Engineer: The target is a haloacid dehalogenase-like hydrolase from Synechococcus elongatus: MPMLTLISEIQPSSHRDRHTLFCDFDGPLLDVSRRYYCTYSLALRETQKELAALGEVWRPRRLSFRQFWSMKQAHLPDPAIAQRSGLAPEHFERFLKHVRSRVNQPGLLKLDRLQLGVRWAFSLIQQAGLDLSIVTLRPEAEVREILQREHLDHCVTEIFGGDSDLTAYENPVSIKRQILGQAIAAANAAGRPGLAMVGDTEADVLAAQAHAVPAVALTCGIRSRRYLEGLEPDAIYPNLLIFCHQQLRVLQPS

The starting design is a 63-residue minibinder: MSKAIKKAIKVYKQLYKYAKKQGVINKDFLKELYKNFVADKRPIKPKSSAKEIKKLFKKIIKS

This is the structural model for those sequences.
Amino acid sequence: MPMLTLISEIQPSSHRDRHTLFCDFDGPLLDVSRRYYCTYSLALRETQKELAALGEVWRPRRLSFRQFWSMKQAHLPDPAIAQRSGLAPEHFERFLKHVRSRVNQPGLLKLDRLQLGVRWAFSLIQQAGLDLSIVTLRPEAEVREILQREHLDHCVTEIFGGDSDLTAYENPVSIKRQILGQAIAAANAAGRPGLAMVGDTEADVLAAQAHAVPAVALTCGIRSRRYLEGLEPDAIYPNLLIFCHQQLRVLQPS
Amino acid sequence: MSKAIKKAIKVYKQLYKYAKKQGVINKDFLKELYKNFVADKRPIKPKSSAKEIKKLFKKIIKS
Repeated sequence: MPMLTLISEIQPSSHRDRHTLFCDFDGPLLDVSRRYYCTYSLALRETQKELAALGEVWRPRRLSFRQFWSMKQAHLPDPAIAQRSGLAPEHFERFLKHVRSRVNQPGLLKLDRLQLGVRWAFSLIQQAGLDLSIVTLRPEAEVREILQREHLDHCVTEIFGGDSDLTAYENPVSIKRQILGQAIAAANAAGRPGLAMVGDTEADVLAAQAHAVPAVALTCGIRSRRYLEGLEPDAIYPNLLIFCHQQLRVLQPS
Repeated sequence: MSKAIKKAIKVYKQLYKYAKKQGVINKDFLKELYKNFVADKRPIKPKSSAKEIKKLFKKIIKS
């Protein structure tokens, strides 16, 4: 992958050719896997309750976290997850309604946790002289609140967010592409052009490719390495911290 | 050892392995690695002793 060529143009100590790093929030910075699994589990239970109230006795075969997450990592759709849990197809929409209504509830959002190594990665990005802009489908206010709680808001130059939490769960490529376009325009206007887009799903990779911005995929988020490799990103790393150490050349200052 | 600690050791061991492959392991890198492992609050219990933390860190840099 030619990402090393892109990074080699940065001179951390000079700051003359400053750039912007674009990064998604859910996945690269925030681990959402517990929330997604808990939402799945609750949606099965609520579907079971509703069917029982209608006279249909159903005992769901609840997937383990590993089984559930592997399906998310392969980008299998929620109906396939419901089917594997033993739900009949005529009830798929009932299950999906419960997923959509719950996945962004405050009690479930509290299950999200900062990815390991993010604090160090932010420090390395700052030492490299890069602006850091968040490009996310989540509402900006929600992202800012989380960053403030974690004492990381001062590390972020700008947040480009979406219009609703449900959009973030559905993860549409077209909306991510539009938001990334806004971020690119802002970076160019500031004289700090985009260096790369760092993400963990097809929405991030395809949006970056549509704008001819280098795409960096991380495997610590929602999609597997195998799935991400099929999208042909410019680089793949396990997490943001390793990307920073490998690509920003400030990893070993002494 | 808890799942959170095991995951943190895995992440930081991956970083160590990358640094070793790149030939950039030195005293300052190890100091930063240790400092940031301690600062990442999920892998360390609030009441962990310095000896317990150093023992966990040795697992990160072991071969």

Where does it sit?

Analyst: All structures and binding outcomes here are computed, and none is measured. The site spans the target's loop around L116 and G117, its helical W120, and its stretch from P238 to H245. Binder helix 1 puts K7, A8 and V11 against L116, with Y12 on W120. Helix 2 adds E32, L33 and N36 around W120, and reaches the loop with D40 and R42.

Engineer: With that as the baseline, briefly describe the binding consequence of the binder replacements Q14N and F29S.

Analyst: A large predicted decline. Binder Q14 rests on target P238, and F29 grazes target H245. The variant has no reliable placement, so its contacts are unknown. The shorter amide or the missing aromatic ring could be responsible.

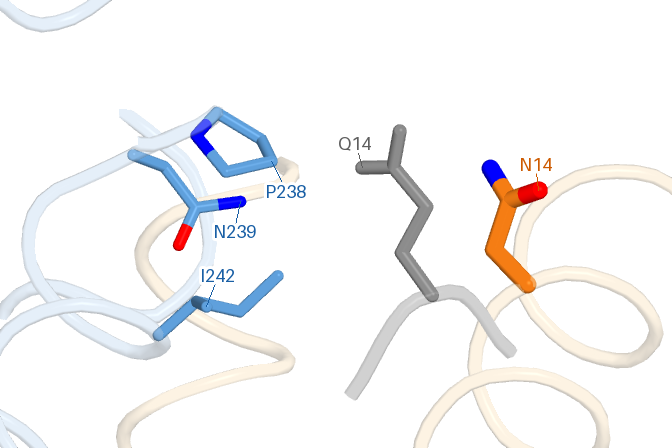
Q14N on the baseline's pose near target P238, N239 and I242, with the old side chain gray, the new one orange and target residues blue. Dashes in these pictures mark polar contacts in a single prediction; the discussion ignores those that don't recur across predictions.

Engineer: Tag the D40H and R42G variant as better, worse or a tie.

Analyst: Worse by far, as predicted. Binder D40 and R42 both lie against target L116, and hydrogen-bond to the backbone of G117 and L114, respectively. No dependable pose emerges afterward. Glycine cannot match arginine's reach, and histidine may not reproduce aspartate's bond.

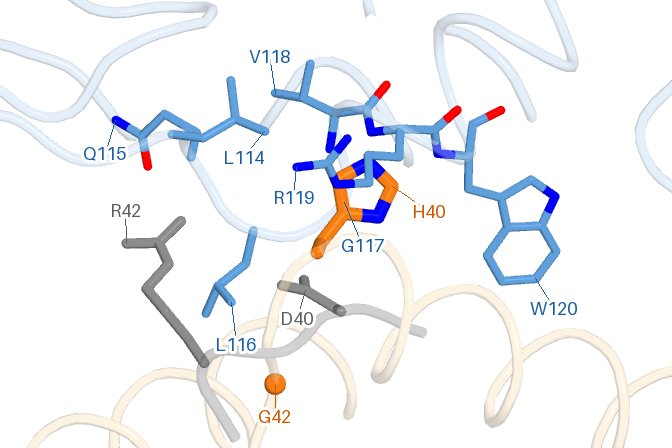
D40H and R42G overlaid on the baseline's pose, beside target L114 through W120.

Engineer: Could A8G with D28A give the binder a tighter hold?

Analyst: No, a much looser hold is expected, with no clear binding position. Binder A8 touches target L116, while D28 has no lasting target contact. Glycine removes a methyl group and tends to destabilize helices, though D28A may contribute too.

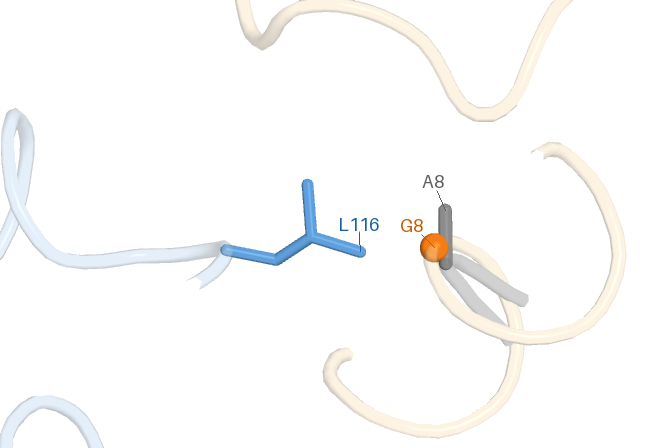
A8G beside target L116.

Engineer: Does F29S with R42N disrupt association with the target?

Analyst: Yes, modelled association is severely disrupted, and the pose is uncertain. Binder F29 loses the ring that brushes target H245. Asparagine is probably too short to replace R42 against target R113, L116 and the L114 backbone.

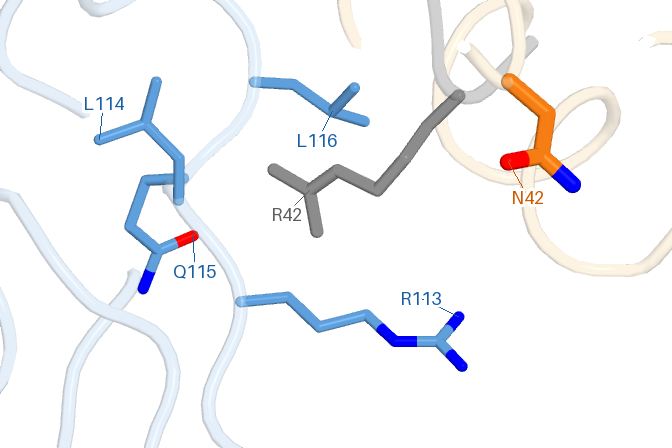
R42N on the baseline's pose, near target R113 through L116.

Engineer: Should I expect K7I with Q22Y to leave binding intact, or change it?

Analyst: Expect a large change for the worse, without a trustworthy pose. Binder K7 forms a salt bridge with target D31 and leans on L116, while Q22 only skims target Q246. Isoleucine cannot keep that charge pairing, which may matter, although tyrosine's bulk arrives alongside it.

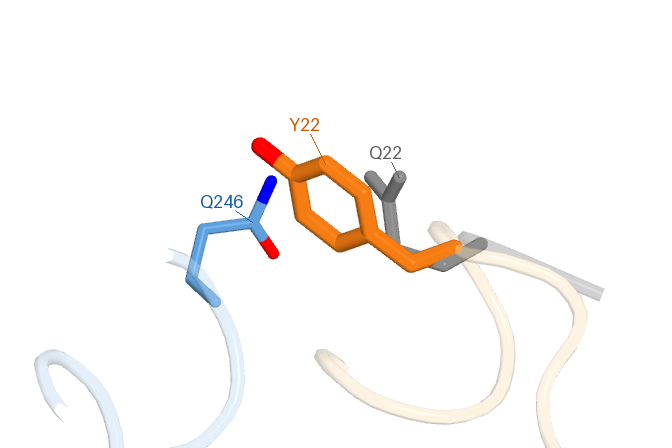
Q22Y on the baseline's pose, next to target Q246.

Engineer: Sum up the binding consequence of N36L with D40Y.

Analyst: A steep computed decline. Binder N36 lies against target W120, and D40 meets L116 and bonds to the G117 backbone. The new contacts are unresolved. Despite its hydrophobic side chains, this patch may need compact polar partners for its exposed backbone.

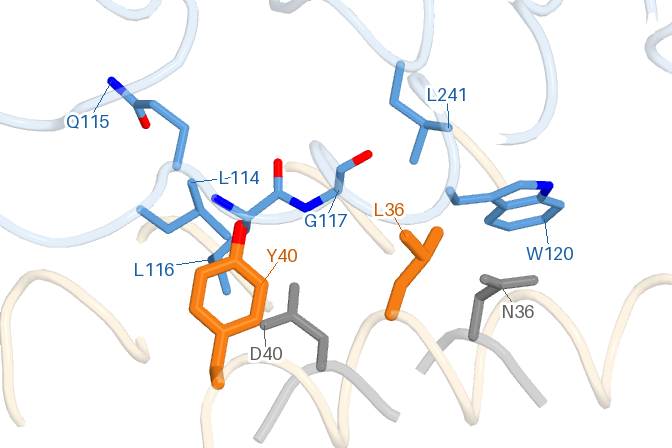
N36L and D40Y on the baseline's pose, with target residues including L116, G117 and W120.

Engineer: Is the L15A and Y16F variant better, worse or a tie?

Analyst: Far better in the prediction. Binder L15 contacts target W120, L241, I242 and H245, whereas A15 keeps only L241. Binder Q14 gains contact with target I242, and neither Y16 nor F16 steadily engages the target. A smaller residue at 15 may let helix 1 settle more comfortably, but removing the hydroxyl at 16 could help the binder's own packing. Their effects cannot be separated, and both enter the baseline.

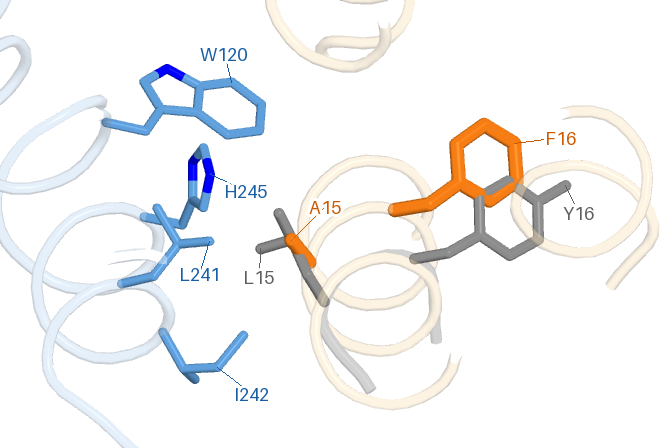
L15A and Y16F with target W120, L241, I242 and H245.

Engineer: On that baseline, could F29M with D40L tighten the hold?

Analyst: No, the predicted hold is far looser, with no settled pose. Binder F29 now rests against target W120 and H245, where flexible methionine may fit less well than a flat ring. Leucine also cannot supply D40's side-chain hydrogen bond to target G117.

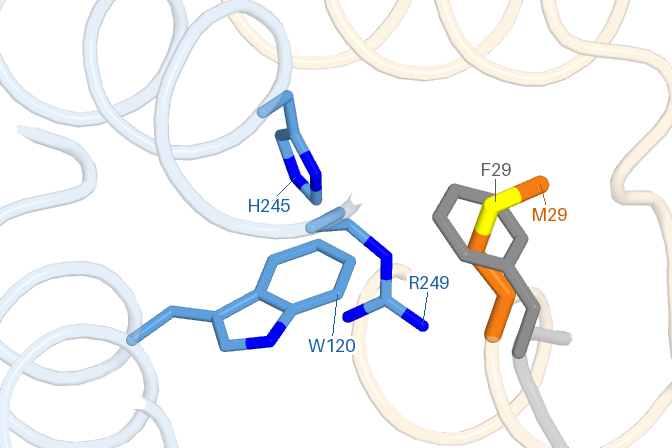
F29M on the baseline's pose, near target W120, H245 and R249.

Engineer: Does L33Q with P43S disrupt association?

Analyst: Yes, predicted association suffers greatly. Binder Q33 still meets target W120, as L33 does, and S43 grazes R113, where P43 has no steady contact. Elsewhere, binder A15 and F16 gain target W120, and Y18 gains H245. Meanwhile binder Q14 loses P238, F29 loses H245, and E32 loses W120. This suggests that the helices shift into a less favorable fit.

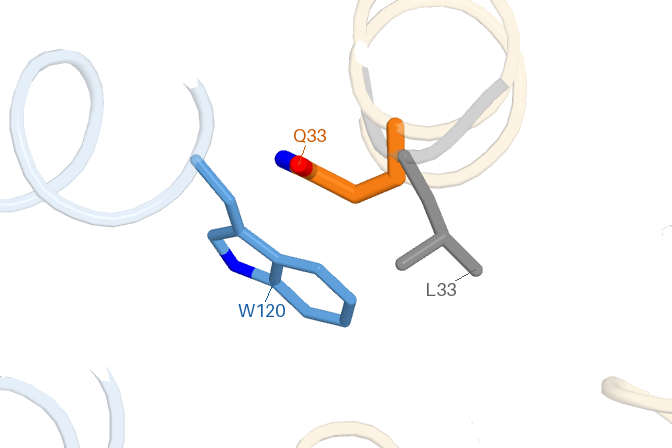
L33Q beside target W120, with the old binder laid onto the new pose.

Engineer: Should K7Q with L33Q leave binding intact, or change it?

Analyst: Change it, much for the worse, according to the prediction. The variant cannot be placed reliably. Neutral glutamine cannot make binder K7's salt bridge to target D31, and at 33 it puts a polar amide where leucine meets target W120. Either could be costly.

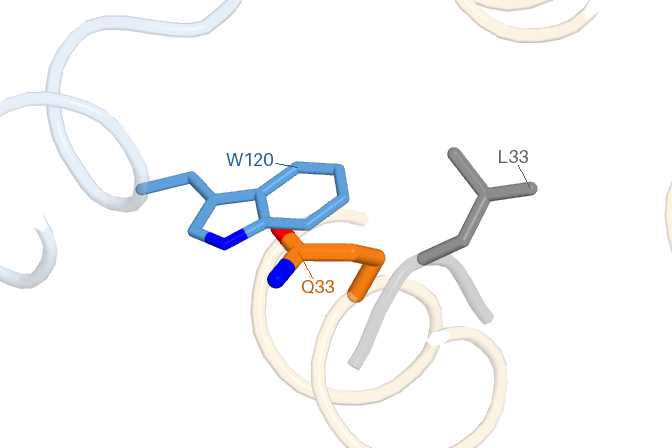
L33Q on the baseline's pose, against target W120.

Engineer: Describe the consequence of K7H with N36D.

Analyst: A sharp decline in predicted binding, with the pose undetermined. Histidine is shorter than binder K7 and mostly uncharged, so it is probably a poor partner for target D31. N36D keeps a similar shape but introduces a negative charge at a position facing target W120.

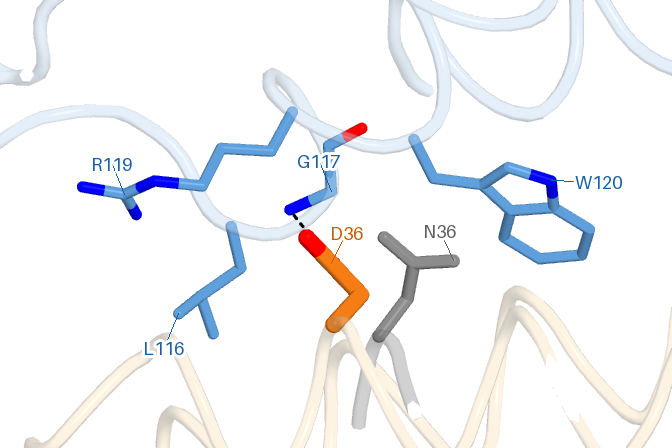
N36D with target L116, G117, R119 and W120.

Engineer: Tag K3P with Y18L: better, worse or tie?

Analyst: Better, as modelled. Binder Y18 contacts target I242 and Q246, while L18 contacts H245 and Q246, and binder F29 gives up H245. Leucine may fit this target helix more neatly. Neither K3 nor P3 has a stable target contact, but proline is often tolerated at the start of a helix and could contribute indirectly. Both replacements join the baseline.

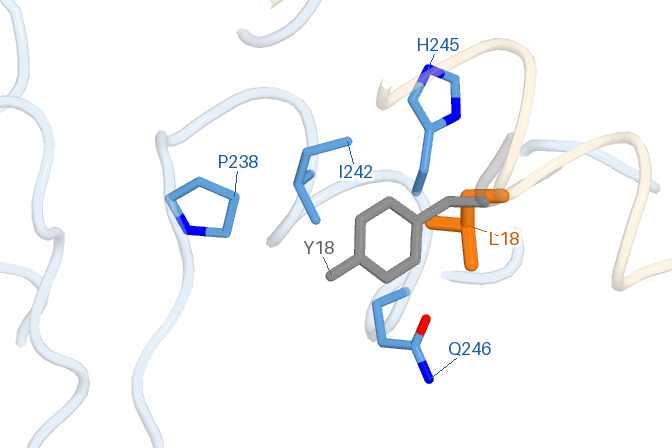
Y18L among target P238, I242, H245 and Q246.

Engineer: Could F29L with A39D give a tighter hold?

Analyst: No, the computed hold is much looser, and no convincing pose appears. Binder F29 lies on target W120, and leucine may cover it less well. A39 only brushes target R119, so a salt bridge from aspartate is conceivable, but nothing shows one forming.

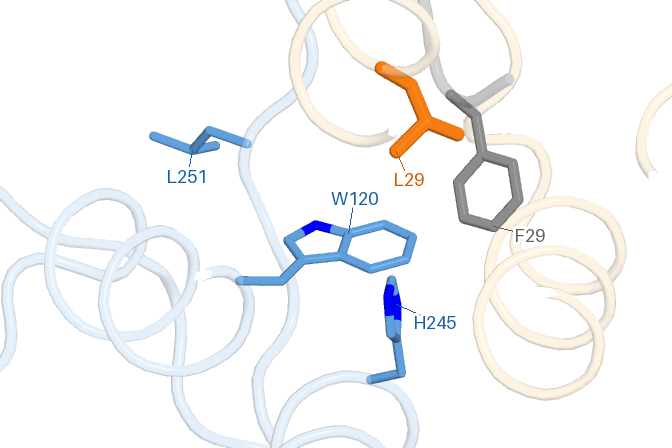
F29L near target W120, H245 and L251.

Engineer: Does P43S with I44V disrupt association?

Analyst: Yes, strongly, in the prediction. Neither P43 nor S43 of the binder holds a target contact, and both I44 and V44 just skim target L116. The contacts do not explain the result. The binder's local shape or internal packing may be affected.

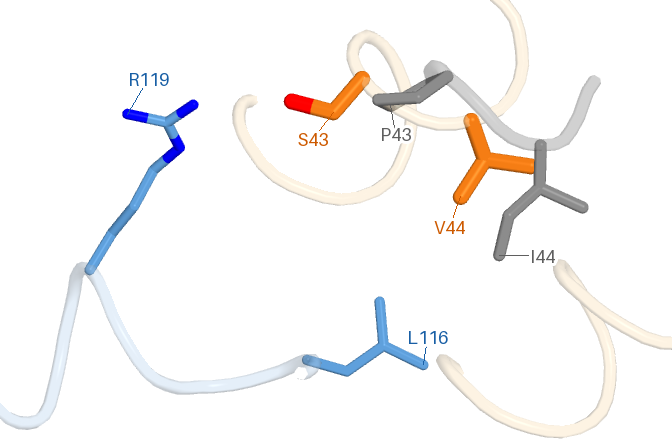
P43S and I44V with target L116 and R119.

Engineer: Should I expect V11W with N36F to preserve binding, or change it?

Analyst: Expect it to become far worse. Binder V11 sits against target L116, and N36 against W120. The variant has no credible pose, perhaps because large rings crowd places that suit smaller side chains.

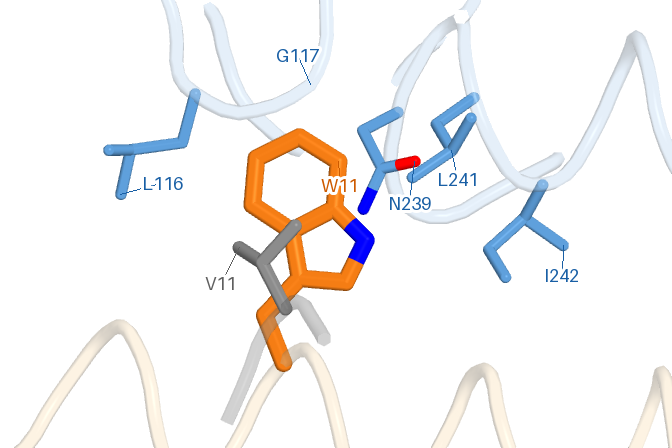
V11W on the baseline's pose, with target L116, G117, N239, L241 and I242.

Engineer: Briefly, what is the binding consequence of F29L with P43S?

Analyst: A large predicted decline, with the placement uncertain. Binder F29 loses the aromatic ring that meets target W120, while P43, without a steady target contact, loses its backbone constraint. Each replacement appears in other unfavorable variants, but never alone.

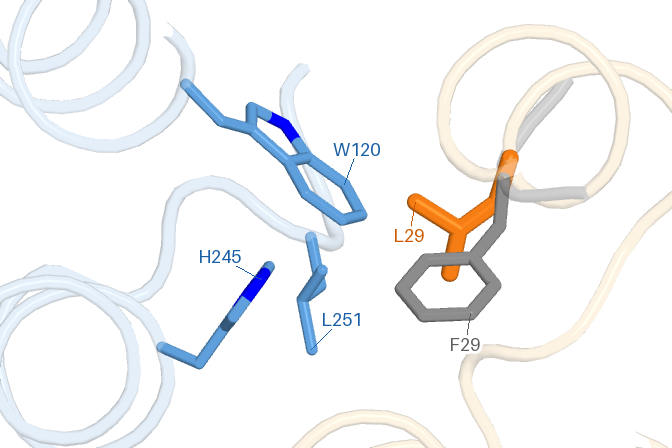
F29L on the baseline's pose, beside target W120, H245 and L251.

Engineer: Which design comes out best overall?

Analyst: The one carrying K3P, L15A, Y16F and Y18L, which is predicted to bind far better than the start and has a confidently modelled interface: MSPAIKKAIKVYKQAFKLAKKQGVINKDFLKELYKNFVADKRPIKPKSSAKEIKKLFKKIIKS

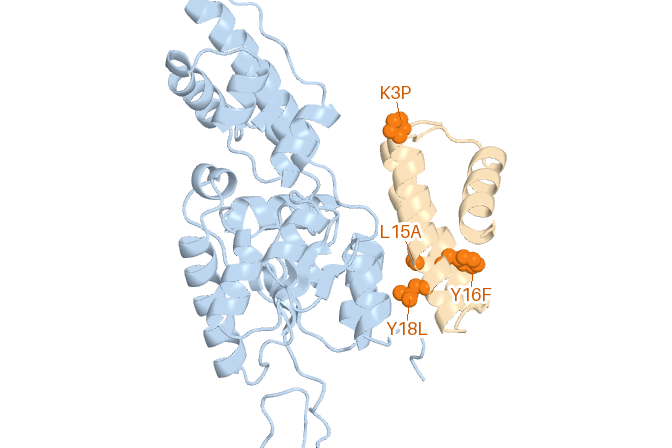
The final complex, with the target pale blue, the binder pale orange and side chains that differ from the start as orange spheres.

Engineer: What does this target want from a binder?

Analyst: The predictions favor a positive binder K7 for target D31, compact A8 and V11 against L116, and D40 bonding to the G117 backbone. Around target W120, they favor the binder's aromatic Y12 and F29, hydrophobic L33, and polar E32 and N36. Binder Q14 reaches target P238 and I242, and aliphatic L18 meets H245 and Q246. L18 is favored together with P3, as is a small A15 together with F16.

Replacements come in pairs, so each position's preference is an inference. The predictions disfavor variants that remove K7's charge, F29's ring or D40's carboxylate, make 33 polar, or add bulk at 11 and 36. They also favor leaving binder R42, P43 and I44 alone, even though these are not among the final design's main contacts.